Redesigning a two-helix binder against a PspA-family helical protein

The target was a phage shock protein A (PspA) family protein from Desulfatibacillum, and the binder was a 68-residue minibinder that lies against it with two helices. The site is made entirely of helical surface. It poses a mixed problem: a greasy strip of leucine, methionine, cysteine and phenylalanine needs to be covered, yet lysines, arginines, aspartates and glutamates line it closely, so a side chain often has to satisfy both oil and charge. Structures and binding effects alike were computed by a model, not measured, and whether any of these designs really binds is unknown.

Target sequence: MGIMTRLTRLCKADIHGVMDQIEDKGLVLAQCLREMEDAMSRERIRLSRLSARRDNLKANLKAQEELAEKVDQDLCEAVKKEKDDIAKFLIRKHKTVTGVVQKLDLQIQELNRDISRLQQDLEEKALVHERLKVQADAFMAAKKNQEYCDIQGASFAGQDLSDEEIQWELEKRKEALRHE

Starting binder sequence: SKEKEKELKKLYKRQLKDVKKYQKLQKKLKALEESGDEEERFEVRNEMPFTMLDIVQILIDILKAEFQ

Modelled complex:
């Protein structure tokens, strides 16, 4: 069942004061953080693809700029030799090539804006995600200490971790393996 | 206490709002994958992770309030 459906059920039950069967909110939290990391990984791949396309367009721009320069040189020579028909052809060719240069430049500018926007948003998302992950880890550590203290105060509980804590540790280990 | 319960109900209501927003964005993205409007797809894909971060923050707030 989807994570948003689980969250909706938990929130509706708690708003109405209905005690439902315990859905492990720690498990939902771990899944949310994992799905966010997966989404950011997909965004990093998309950023890499956009950067590669931009570099390809820059190479094409350079080639067309060099062609425009050569056509201009040939035009100057045709004018000097009074070859008017050839000169008219080269004027049209030069205009065509400079038009392509202008189109490539506009495409590169647009792509640079998209890359900058995605990069800035990804950096912001990563900072927030890391901050929230630290808070979640701190909460889980505090909860573990509370359960340990309860055991020492004659509270019933074995040394076993709760299902929530076990799942949290499992998700942390899965995350570590994905980044290695 | 009554004040803690009131705070939690407020947090749950905010969480429901964010979850509904995320679900609307999911539906919108699915429809846009068929439409071909690249700029709108880009905007929705970018907004969904920010909405998820809001959801995560409120969930942490709820957990802290429940266990204090």
């Amino acid at each position: 069942m989807g994570i948003m459906t689980r969250l909706t059920r938990l929130c509706k039950a708690d708003i109405h004061g209905v005690m439902d069967q315990i859905e492990d909110k720690g498990l939902v939290l771990a899944q949310c953080l994992r799905e966010m990391e997966d989404a950011m990984s997909r965004e990093r791949i998309r950023l890499s693809r956009l950067s590669a396309r931009r570099d390809n367009l820059k190479a094409n721009l350079k080639a067309q700029e060099e062609l425009a320069e050569k056509v201009d040189q040939d035009l100057c020579e045709a004018v000097k030799k009074e070859k008017d028909d050839i000169a008219k052809f080269l004027i049209r060719k030069h205009k065509t090539v400079t038009g392509v240069v202008q189109k490539l430049d506009l495409q590169i500018q647009e792509l640079n804006r998209d890359i900058s926007r995605l990069q800035q948003d990804l950096e912001e998302k990563a900072l927030v995600h890391e901050r929230l992950k630290v808070q979640a880890d701190a909460f889980m550590a505090a909860k573990k200490n509370q359960e340990y203290c309860d055991i020492q105060g004659a509270s019933f509980a074995g040394q076993d971790l709760s299902d929530e804590e076990i799942q949290w540790e499992l998700e942390k280990r899965k995350e570590a393996l994905r980044h290695e | 206490s009554k004040e803690k319960e009131k705070e939690l109900k407020k947090l749950y209501k905010r969480q429901l709002k964010d979850v509904k927003k995320y679900q609307k964005l999911q539906k919108k993205l699915k429809a846009l994958e068929e439409s071909g409007d690249e700029e709108e797809r880009f905007e929705v894909r970018n907004e969904m992770p920010f909405t998820m971060l809001d959801i995560v923050q409120i969930l942490i707030d709820i957990l802290k309030a429940e266990f204090q």

In the starting model, the binder's first helix ran along target residues Met4, Leu7, Thr8, Cys11 and Ile15, using Tyr12, Leu16 and Val19. The second helix carried more of the interface. Its Met52, Leu53, Val56, Leu59, Ile60 and Leu63 covered the apolar strip, which includes the target's Leu29, Leu33, Met36, Leu132 and Phe139. Polar contacts sat around this core, among them binder Asn46 with target Asp121 and Lys125, and binder Glu66 with target Lys25.

The first candidate carried one mutation, phenylalanine 50 to tryptophan, in the second helix. Phe50 had lain against the target's Asp121, Glu124 and Lys125, a largely charged patch. Predicted affinity was higher, and the mutation was carried forward. In the model, Trp50 hydrogen-bonded to Asp121, kept its contacts with Glu124 and Lys125, and reached Val128 as well. Binder Asn46 lost some of its contacts nearby. The likely reason is that tryptophan pairs a broad aromatic surface with an N-H group, which suits a patch that is part charged and part apolar.

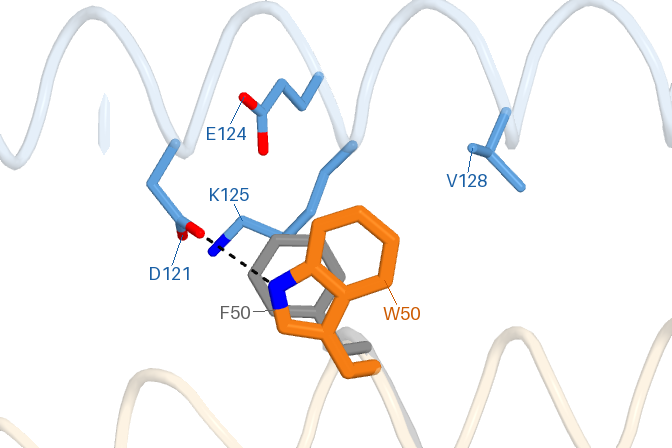
Phenylalanine 50 to tryptophan, with the old side chain in gray, the new one in orange, and target residues Asp121, Glu124, Lys125 and Val128 in blue. The close-ups each come from a single predicted structure, whose polar contacts are dashed; some don't hold up in repeat predictions, and the text doesn't count them.

The next candidate changed two positions of the second helix: phenylalanine 42 to glutamate and leucine 63 to proline. Phe42 had rested on target Arg117, while Leu63 had sat among Ile22, Lys25 and Phe139. Predicted affinity was far lower than that of the working design, which was kept. Glu42 now lay by target Arg46, and Pro63 kept Lys25 and Phe139 but not Ile22. Contacts were also lost at Tyr12, Met52 and Leu53, away from the mutated sites. Proline fits poorly within a helix, which may account for part of the damage, but the two mutations came together and their shares cannot be separated.

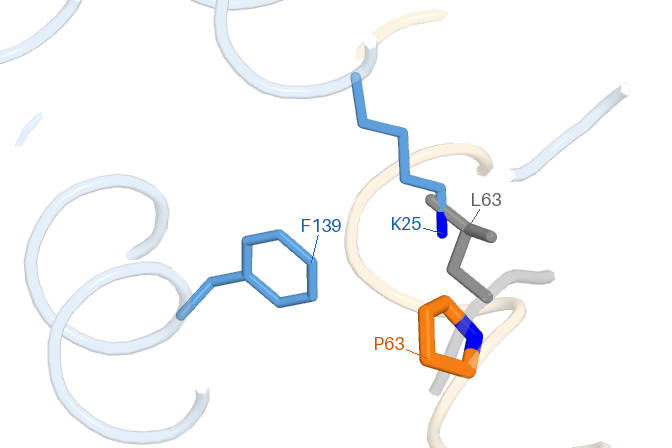
Leucine 63 to proline, with the old binder laid onto the new pose and target residues Lys25 and Phe139 drawn.

Valine 19 to phenylalanine, on the first helix, was then paired with glutamine 57 to methionine on the second. Val19 had touched target Met4 and Leu7; Gln57 had rested against Leu132. Predicted affinity was lower, so the working design did not change. Phe19 met Leu7, Thr8 and Cys11 but no longer Met4, and Met57 made only a marginal contact with Leu132. Binder Leu16 also lost Thr8. The bulkier ring at 19 may have crowded its neighbors, though the pairing leaves the blame open.

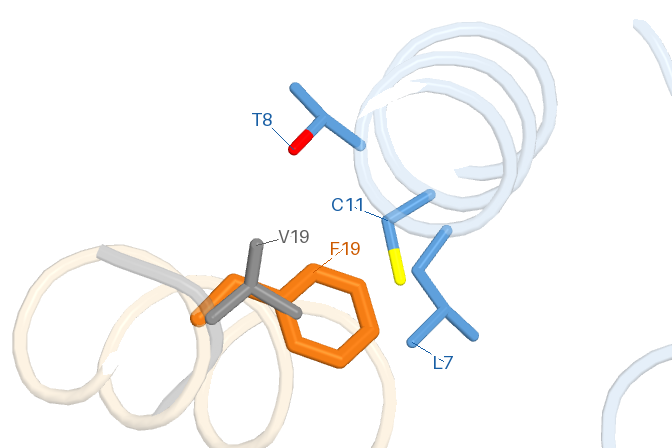
Valine 19 to phenylalanine, with the old binder laid onto the new pose and target residues Leu7, Thr8 and Cys11 drawn.

Another candidate combined glutamine 15 to glutamate with methionine 52 to tyrosine. Gln15 had touched target Cys11, and Met52 had sat on Met4, Cys32 and Met36. Predicted affinity was essentially unchanged, and neither mutation was kept. Glu15 still met Cys11. Tyr52 held all three of the old contacts and added hydrogen bonds to Glu35 and to the backbone of Cys32, while binder Pro49 lost Met36. The contacts alone do not show why the added hydrogen bonds brought no predicted gain.

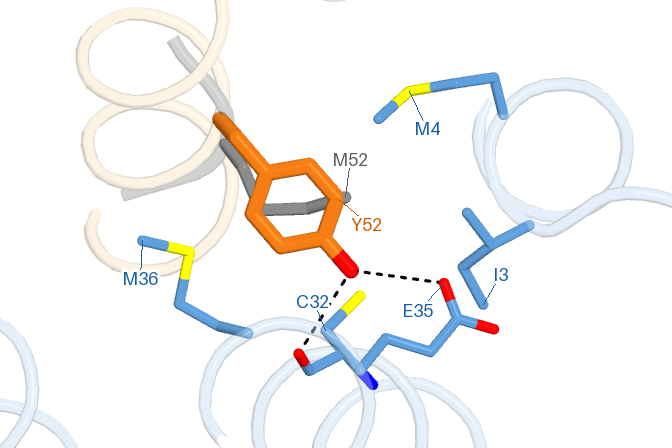
Methionine 52 to tyrosine, with target residues Ile3, Met4, Cys32, Glu35 and Met36 drawn.

Position 52 changed again in the following candidate, this time from methionine to valine, alongside leucine 16 to isoleucine. Met52 made the contacts just described, and Leu16 had touched target Thr8, Cys11 and Lys12. The model again put affinity level with the working design, which stood. Ile16 now met only Ile15, and Val52 only Met36. Elsewhere, binder Val19 picked up Cys11, Ile55 picked up Leu7 and Ile60 picked up Ala136, while Tyr12 lost Cys11 and Lys25. These small gains may have offset the losses, since all the side chains exchanged were apolar.

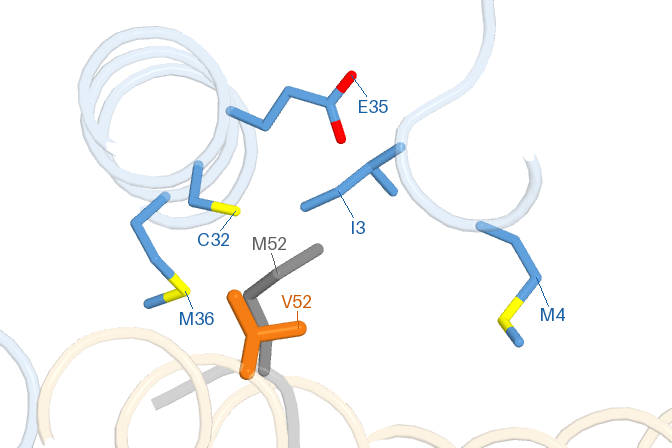
Methionine 52 to valine, with target residues Ile3, Met4, Cys32, Glu35 and Met36 drawn.

A single mutation came next, tryptophan 50 to histidine. Trp50 had hydrogen-bonded to target Asp121 and covered Glu124, Lys125 and Val128. Predicted affinity was lower, and tryptophan stayed. His50 kept the hydrogen bond to Asp121 and the contact with Lys125, but Glu124 and Val128 were left uncovered. Because this mutation stood alone, the comparison is clean: the hydrogen bond by itself was not enough, and the smaller, more polar ring probably covers too little surface here.

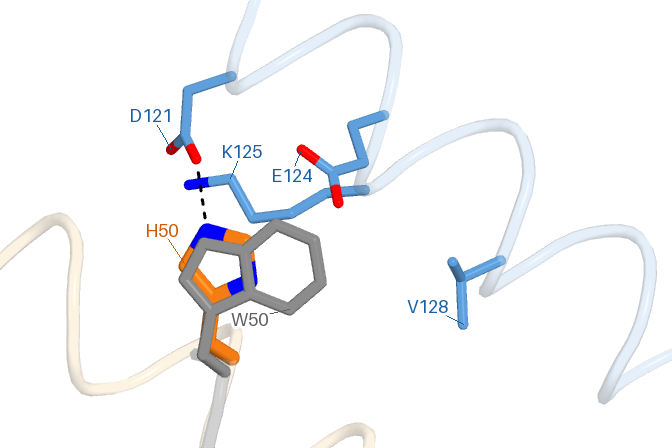
Tryptophan 50 to histidine, with target residues Asp121, Glu124, Lys125 and Val128 drawn.

The candidate after that placed two positive charges: glutamine 23 to arginine on the first helix and glutamate 66 to lysine near the end of the second. Gln23 had touched target Met4, and Glu66 had formed a salt bridge with Lys25. Predicted affinity was about equal to that of the working design, and both mutations were dropped. Arg23 kept Met4 and gained a hydrogen bond to Thr5. Lys66 lost its partner and now sat near Lys25 as a like charge, but it formed salt bridges with Asp14 and Asp20. The target offers both charges around position 66, so one set of pairings may simply have replaced the other.

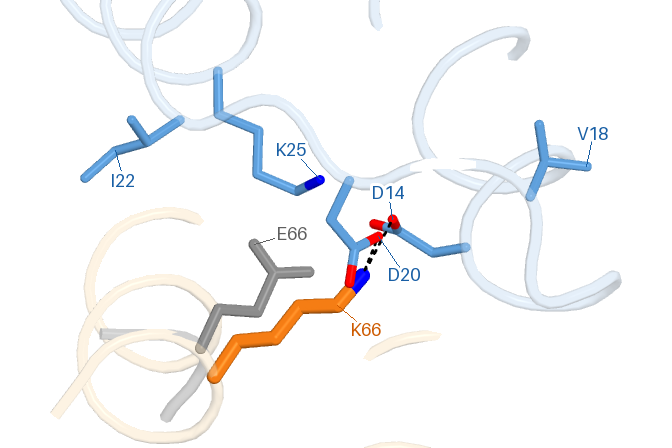
Glutamate 66 to lysine, with target residues Asp14, Val18, Asp20, Ile22 and Lys25 drawn.

Proline 49 to aspartate and valine 56 to methionine, both on the second helix, made up the next candidate. Pro49 had touched target Met36 and Lys125; Val56 had been buried against Leu29, Leu33 and Leu132. Predicted affinity was higher, and both mutations entered the working design. Asp49 kept the old contacts and formed a salt bridge with Lys125, although it also lay near the like charge of target Glu43. Met56 kept its three leucines and added Cys32. A new charge pair and a longer apolar side chain are both plausible sources of the gain, but nothing here tells them apart.

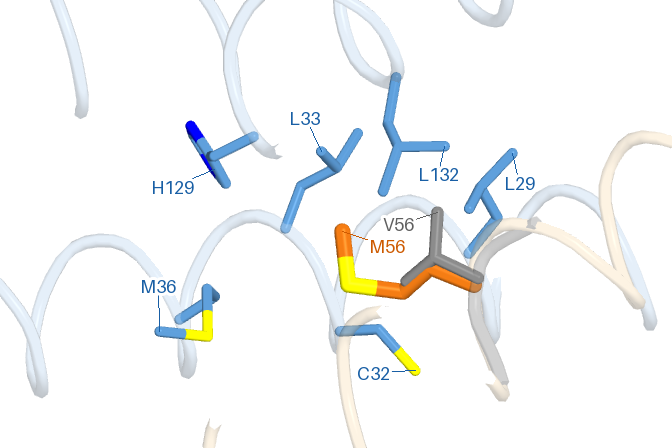
Valine 56 to methionine, with target residues Leu29, Cys32, Leu33, Met36, His129 and Leu132 drawn.

From this updated design, valine 44 went to threonine and leucine 63 to methionine. Val44 had no steady contact with the target, while Leu63 sat among Ile22, Lys25 and Phe139. There was no real shift in predicted affinity, and the working design was retained. Thr44 likewise met nothing steadily. Met63 gave up Ile22 for Leu29 and kept the other two. Methionine is flexible and apolar like leucine, which probably lets it fill much the same space.

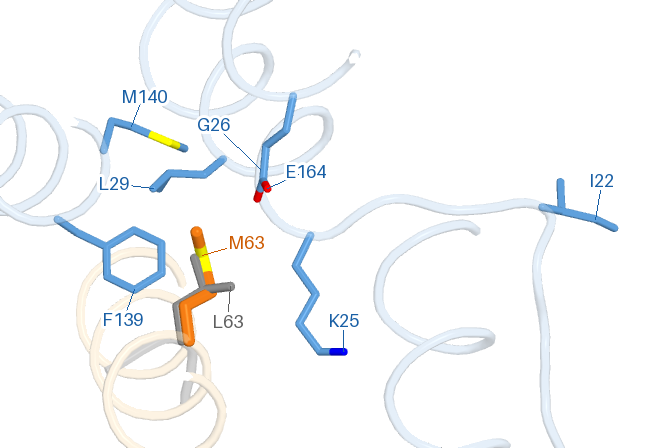
Leucine 63 to methionine, with target residues Ile22, Lys25, Gly26, Leu29, Phe139, Met140 and Glu164 drawn.

Lysine 13 to methionine, on the first helix, was made alone. Lys13 had made only a glancing contact with target Ile15. The computed affinity held steady, so the lysine remained. Met13 lay more firmly against Ile15, as one apolar side chain on another, but a single contact of this kind was probably too small to register.

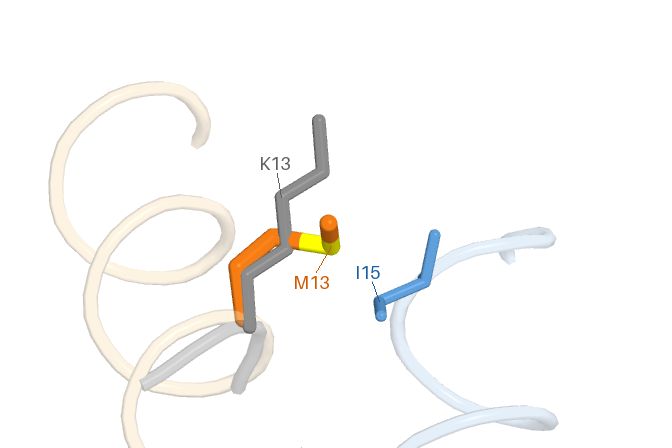
Lysine 13 to methionine, with target residue Ile15 drawn.

Another lone mutation took lysine 64, late in the second helix, to valine. Lys64 had hydrogen-bonded to target Gln135. The model rated the two versions about equally, and the lysine stayed. Val64 lost that hydrogen bond and only grazed Phe139. The hydrogen bond therefore seems to contribute little to the predicted affinity.

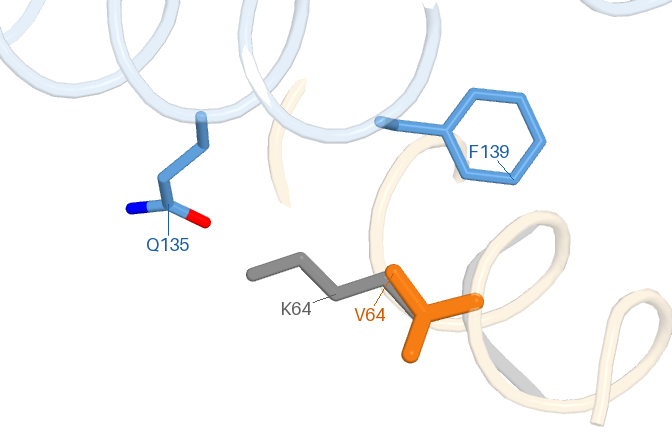
Lysine 64 to valine, with target residues Gln135 and Phe139 drawn.

Two central positions of the second helix changed together in the next candidate: tryptophan 50 to glycine and leucine 53 to histidine. Trp50 had its Asp121 hydrogen bond and its cover over Glu124, Lys125 and Val128, while Leu53 was surrounded by Met36, Lys125, Val128, His129 and Leu132. Predicted affinity was far lower, and the working design was left alone. Gly50 had no steady contact, His53 touched only Lys25, and the whole binder shifted its pose. Removing one large side chain and putting a polar ring in place of a buried leucine likely stripped the core of its apolar cover, though the share of each is unresolved.

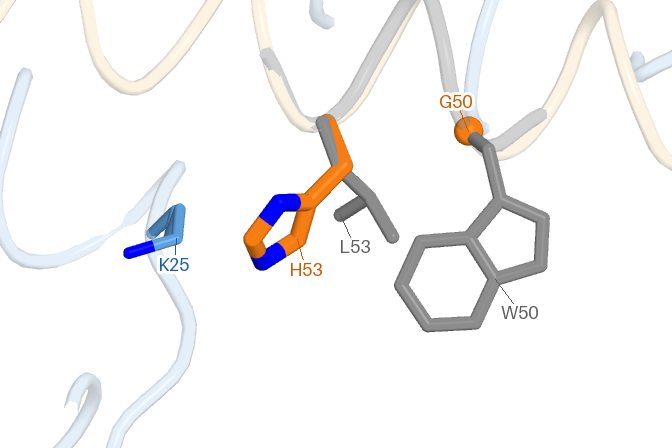
Leucine 53 to histidine and tryptophan 50 to glycine, with the old binder laid onto the new pose and target residue Lys25 drawn.

Glutamine 23 to valine was joined with methionine 56 to glutamine. Gln23 touched target Met4, and Met56 lay against Leu29, Cys32, Leu33 and Leu132. Predicted affinity came out nearly the same, and the working design stood. Val23 still met Met4. Gln56 kept all four contacts and added a hydrogen bond to the backbone of Cys32, while Trp50 lost its hydrogen bond to Asp121 and Lys64 lost the one to Gln135. Glutamine is similar in length to methionine, so it may cover the same ground despite its polarity.

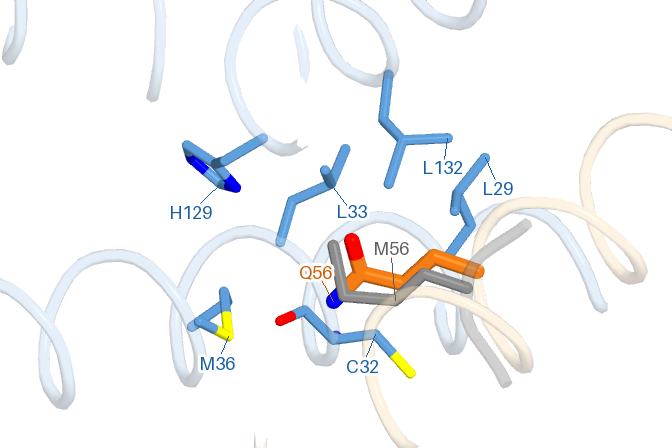
Methionine 56 to glutamine, with target residues Leu29, Cys32, Leu33, Met36, His129 and Leu132 drawn.

The following candidate held tyrosine 12 to phenylalanine and aspartate 49 to glutamine. Tyr12 had touched target Cys11, Asp14, Ile15 and Lys25 and hydrogen-bonded to Asp14; Asp49 had its salt bridge with Lys125. No clear change in predicted affinity followed, and neither mutation was adopted. Phe12 kept Cys11, Ile15 and Lys25 but lost Asp14. Gln49 hydrogen-bonded to both Glu43 and Lys125 and touched Met36 and Ala39. A neutral side chain that can pair with either charge may stand in for the aspartate here.

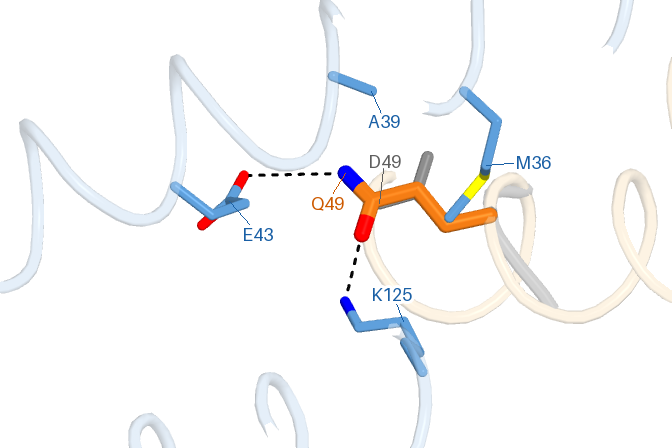
Aspartate 49 to glutamine, with target residues Met36, Ala39, Glu43 and Lys125 drawn.

Leucine 16 to phenylalanine then came with lysine 64 to leucine. Leu16 touched target Thr8, Cys11 and Lys12, and Lys64 hydrogen-bonded to Gln135. The prediction was again level, and the working design was kept. Phe16 held Cys11 and Lys12 but not Thr8, and Leu64 exchanged the hydrogen bond for apolar contact with Phe139. Both sites seem able to accept a different apolar side chain without much predicted effect.

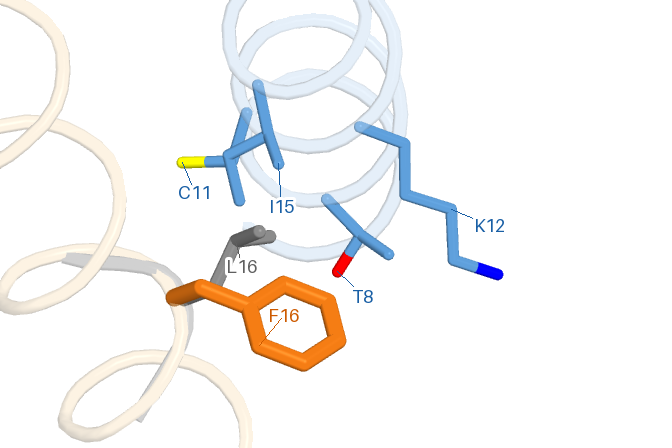
Leucine 16 to phenylalanine, with target residues Thr8, Cys11, Lys12 and Ile15 drawn.

Lysine 9 to arginine, at the start of the interface on the first helix, was a single mutation. Lys9 had made only a faint contact with target Ile15. Predicted affinity was on a par with the working design, and the lysine stayed. Arg9 formed a hydrogen bond to the backbone of Ile15, but one more polar contact at the edge of the site probably counts for little.

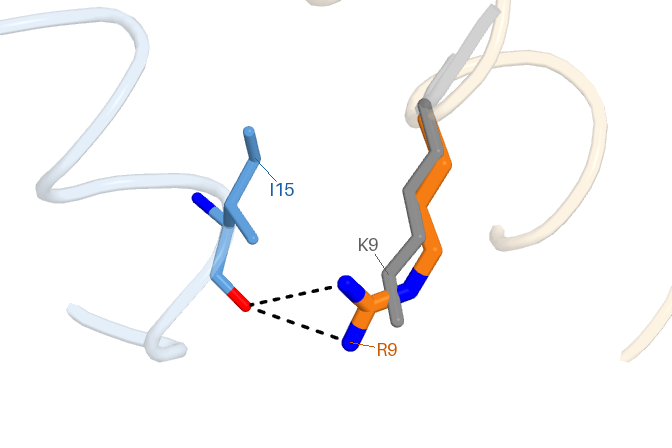
Lysine 9 to arginine, with target residue Ile15 drawn.

Two mutations already seen in other pairings, glutamine 23 to arginine and leucine 63 to methionine, were combined next. Gln23 touched target Met4; Leu63 touched Ile22, Lys25 and Phe139. Predicted affinity barely differed, and both original residues remained. Arg23 again kept Met4 and hydrogen-bonded to Thr5, and Met63 again exchanged Ile22 for Leu29. Binder Arg45 now lay near the like charge of target Arg42, and Leu16 lost Lys12. The modest gains and losses may roughly cancel.

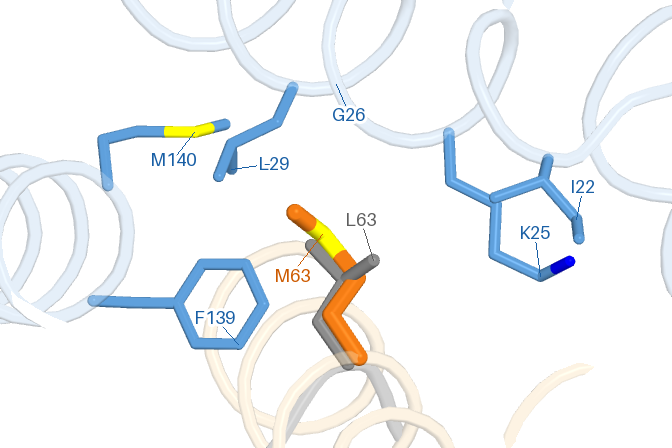
Leucine 63 to methionine, in the candidate that also carried arginine 23, with target residues Ile22, Lys25, Gly26, Leu29, Phe139 and Met140 drawn.

Tyrosine 12 to histidine was paired with tyrosine 22 to phenylalanine, both on the first helix. Tyr12 made its contacts with Cys11, Asp14, Ile15 and Lys25, and Tyr22 touched Met4. Predicted affinity was much the same, and the working design was unchanged. His12 kept the hydrogen bond to Asp14 but lost Cys11, Ile15 and Lys25, while Phe22 still met Met4. Binder Gln15 gained Leu7. The contacts do not explain why so much lost cover at position 12 cost nothing in the prediction.

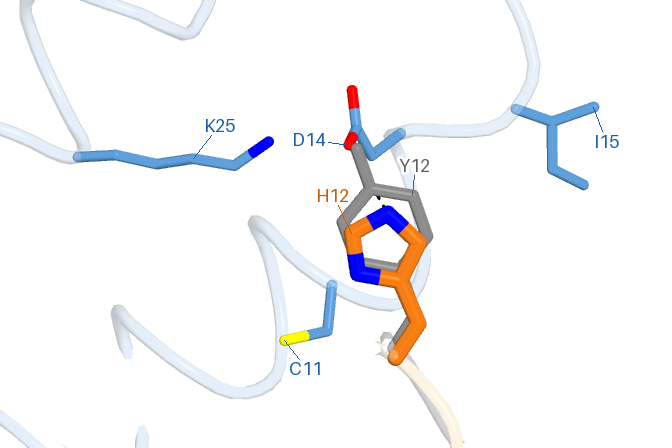
Tyrosine 12 to histidine, with target residues Cys11, Asp14, Ile15 and Lys25 drawn.

The best design overall was therefore the starting binder with aspartate 49, tryptophan 50 and methionine 56. Its predicted affinity was higher than that of the start, and its modelled interface was confident.

Final binder sequence: SKEKEKELKKLYKRQLKDVKKYQKLQKKLKALEESGDEEERFEVRNEMDWTMLDIMQILIDILKAEFQ

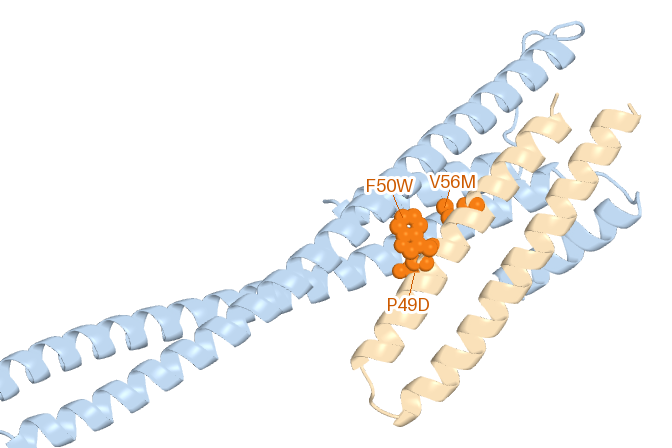
The whole final complex, with the target in pale blue, the binder in pale orange, and the side chains that differ from the start shown as orange spheres.

Taken together, the predictions favor a binder whose second helix does most of the work. Position 50 gave the clearest lesson: it wants a large aromatic side chain that can also hydrogen-bond, because tryptophan was predicted to be better than both phenylalanine and histidine when each was compared with it alone. Position 53 appears to want leucine, buried among Met36, Val128 and Leu132 of the target, though its change to histidine was seen only alongside the loss of Trp50. Position 56 suits a long side chain that reaches Leu29, Cys32, Leu33 and Leu132; methionine arrived with a predicted gain shared with aspartate 49, and glutamine held level in a pair. At position 49, a side chain that can pair with Lys125 seems suitable, whether aspartate or glutamine. Position 63 accepted leucine or methionine, but proline there belonged to a pair with a large predicted loss.

Other positions were more forgiving. Position 52 took methionine, tyrosine or valine, position 16 took leucine, isoleucine or phenylalanine, and positions 9, 12, 13, 23, 64 and 66 also changed with little predicted effect, some of them only in pairs. What the predictions advise against is uncovering the apolar strip, breaking the second helix with proline, or trusting an added hydrogen bond to make up for lost surface at position 50. Glutamate at 42, phenylalanine at 19 and methionine at 57 also deserve caution, but each appeared only in a losing pair, so their individual effects remain open.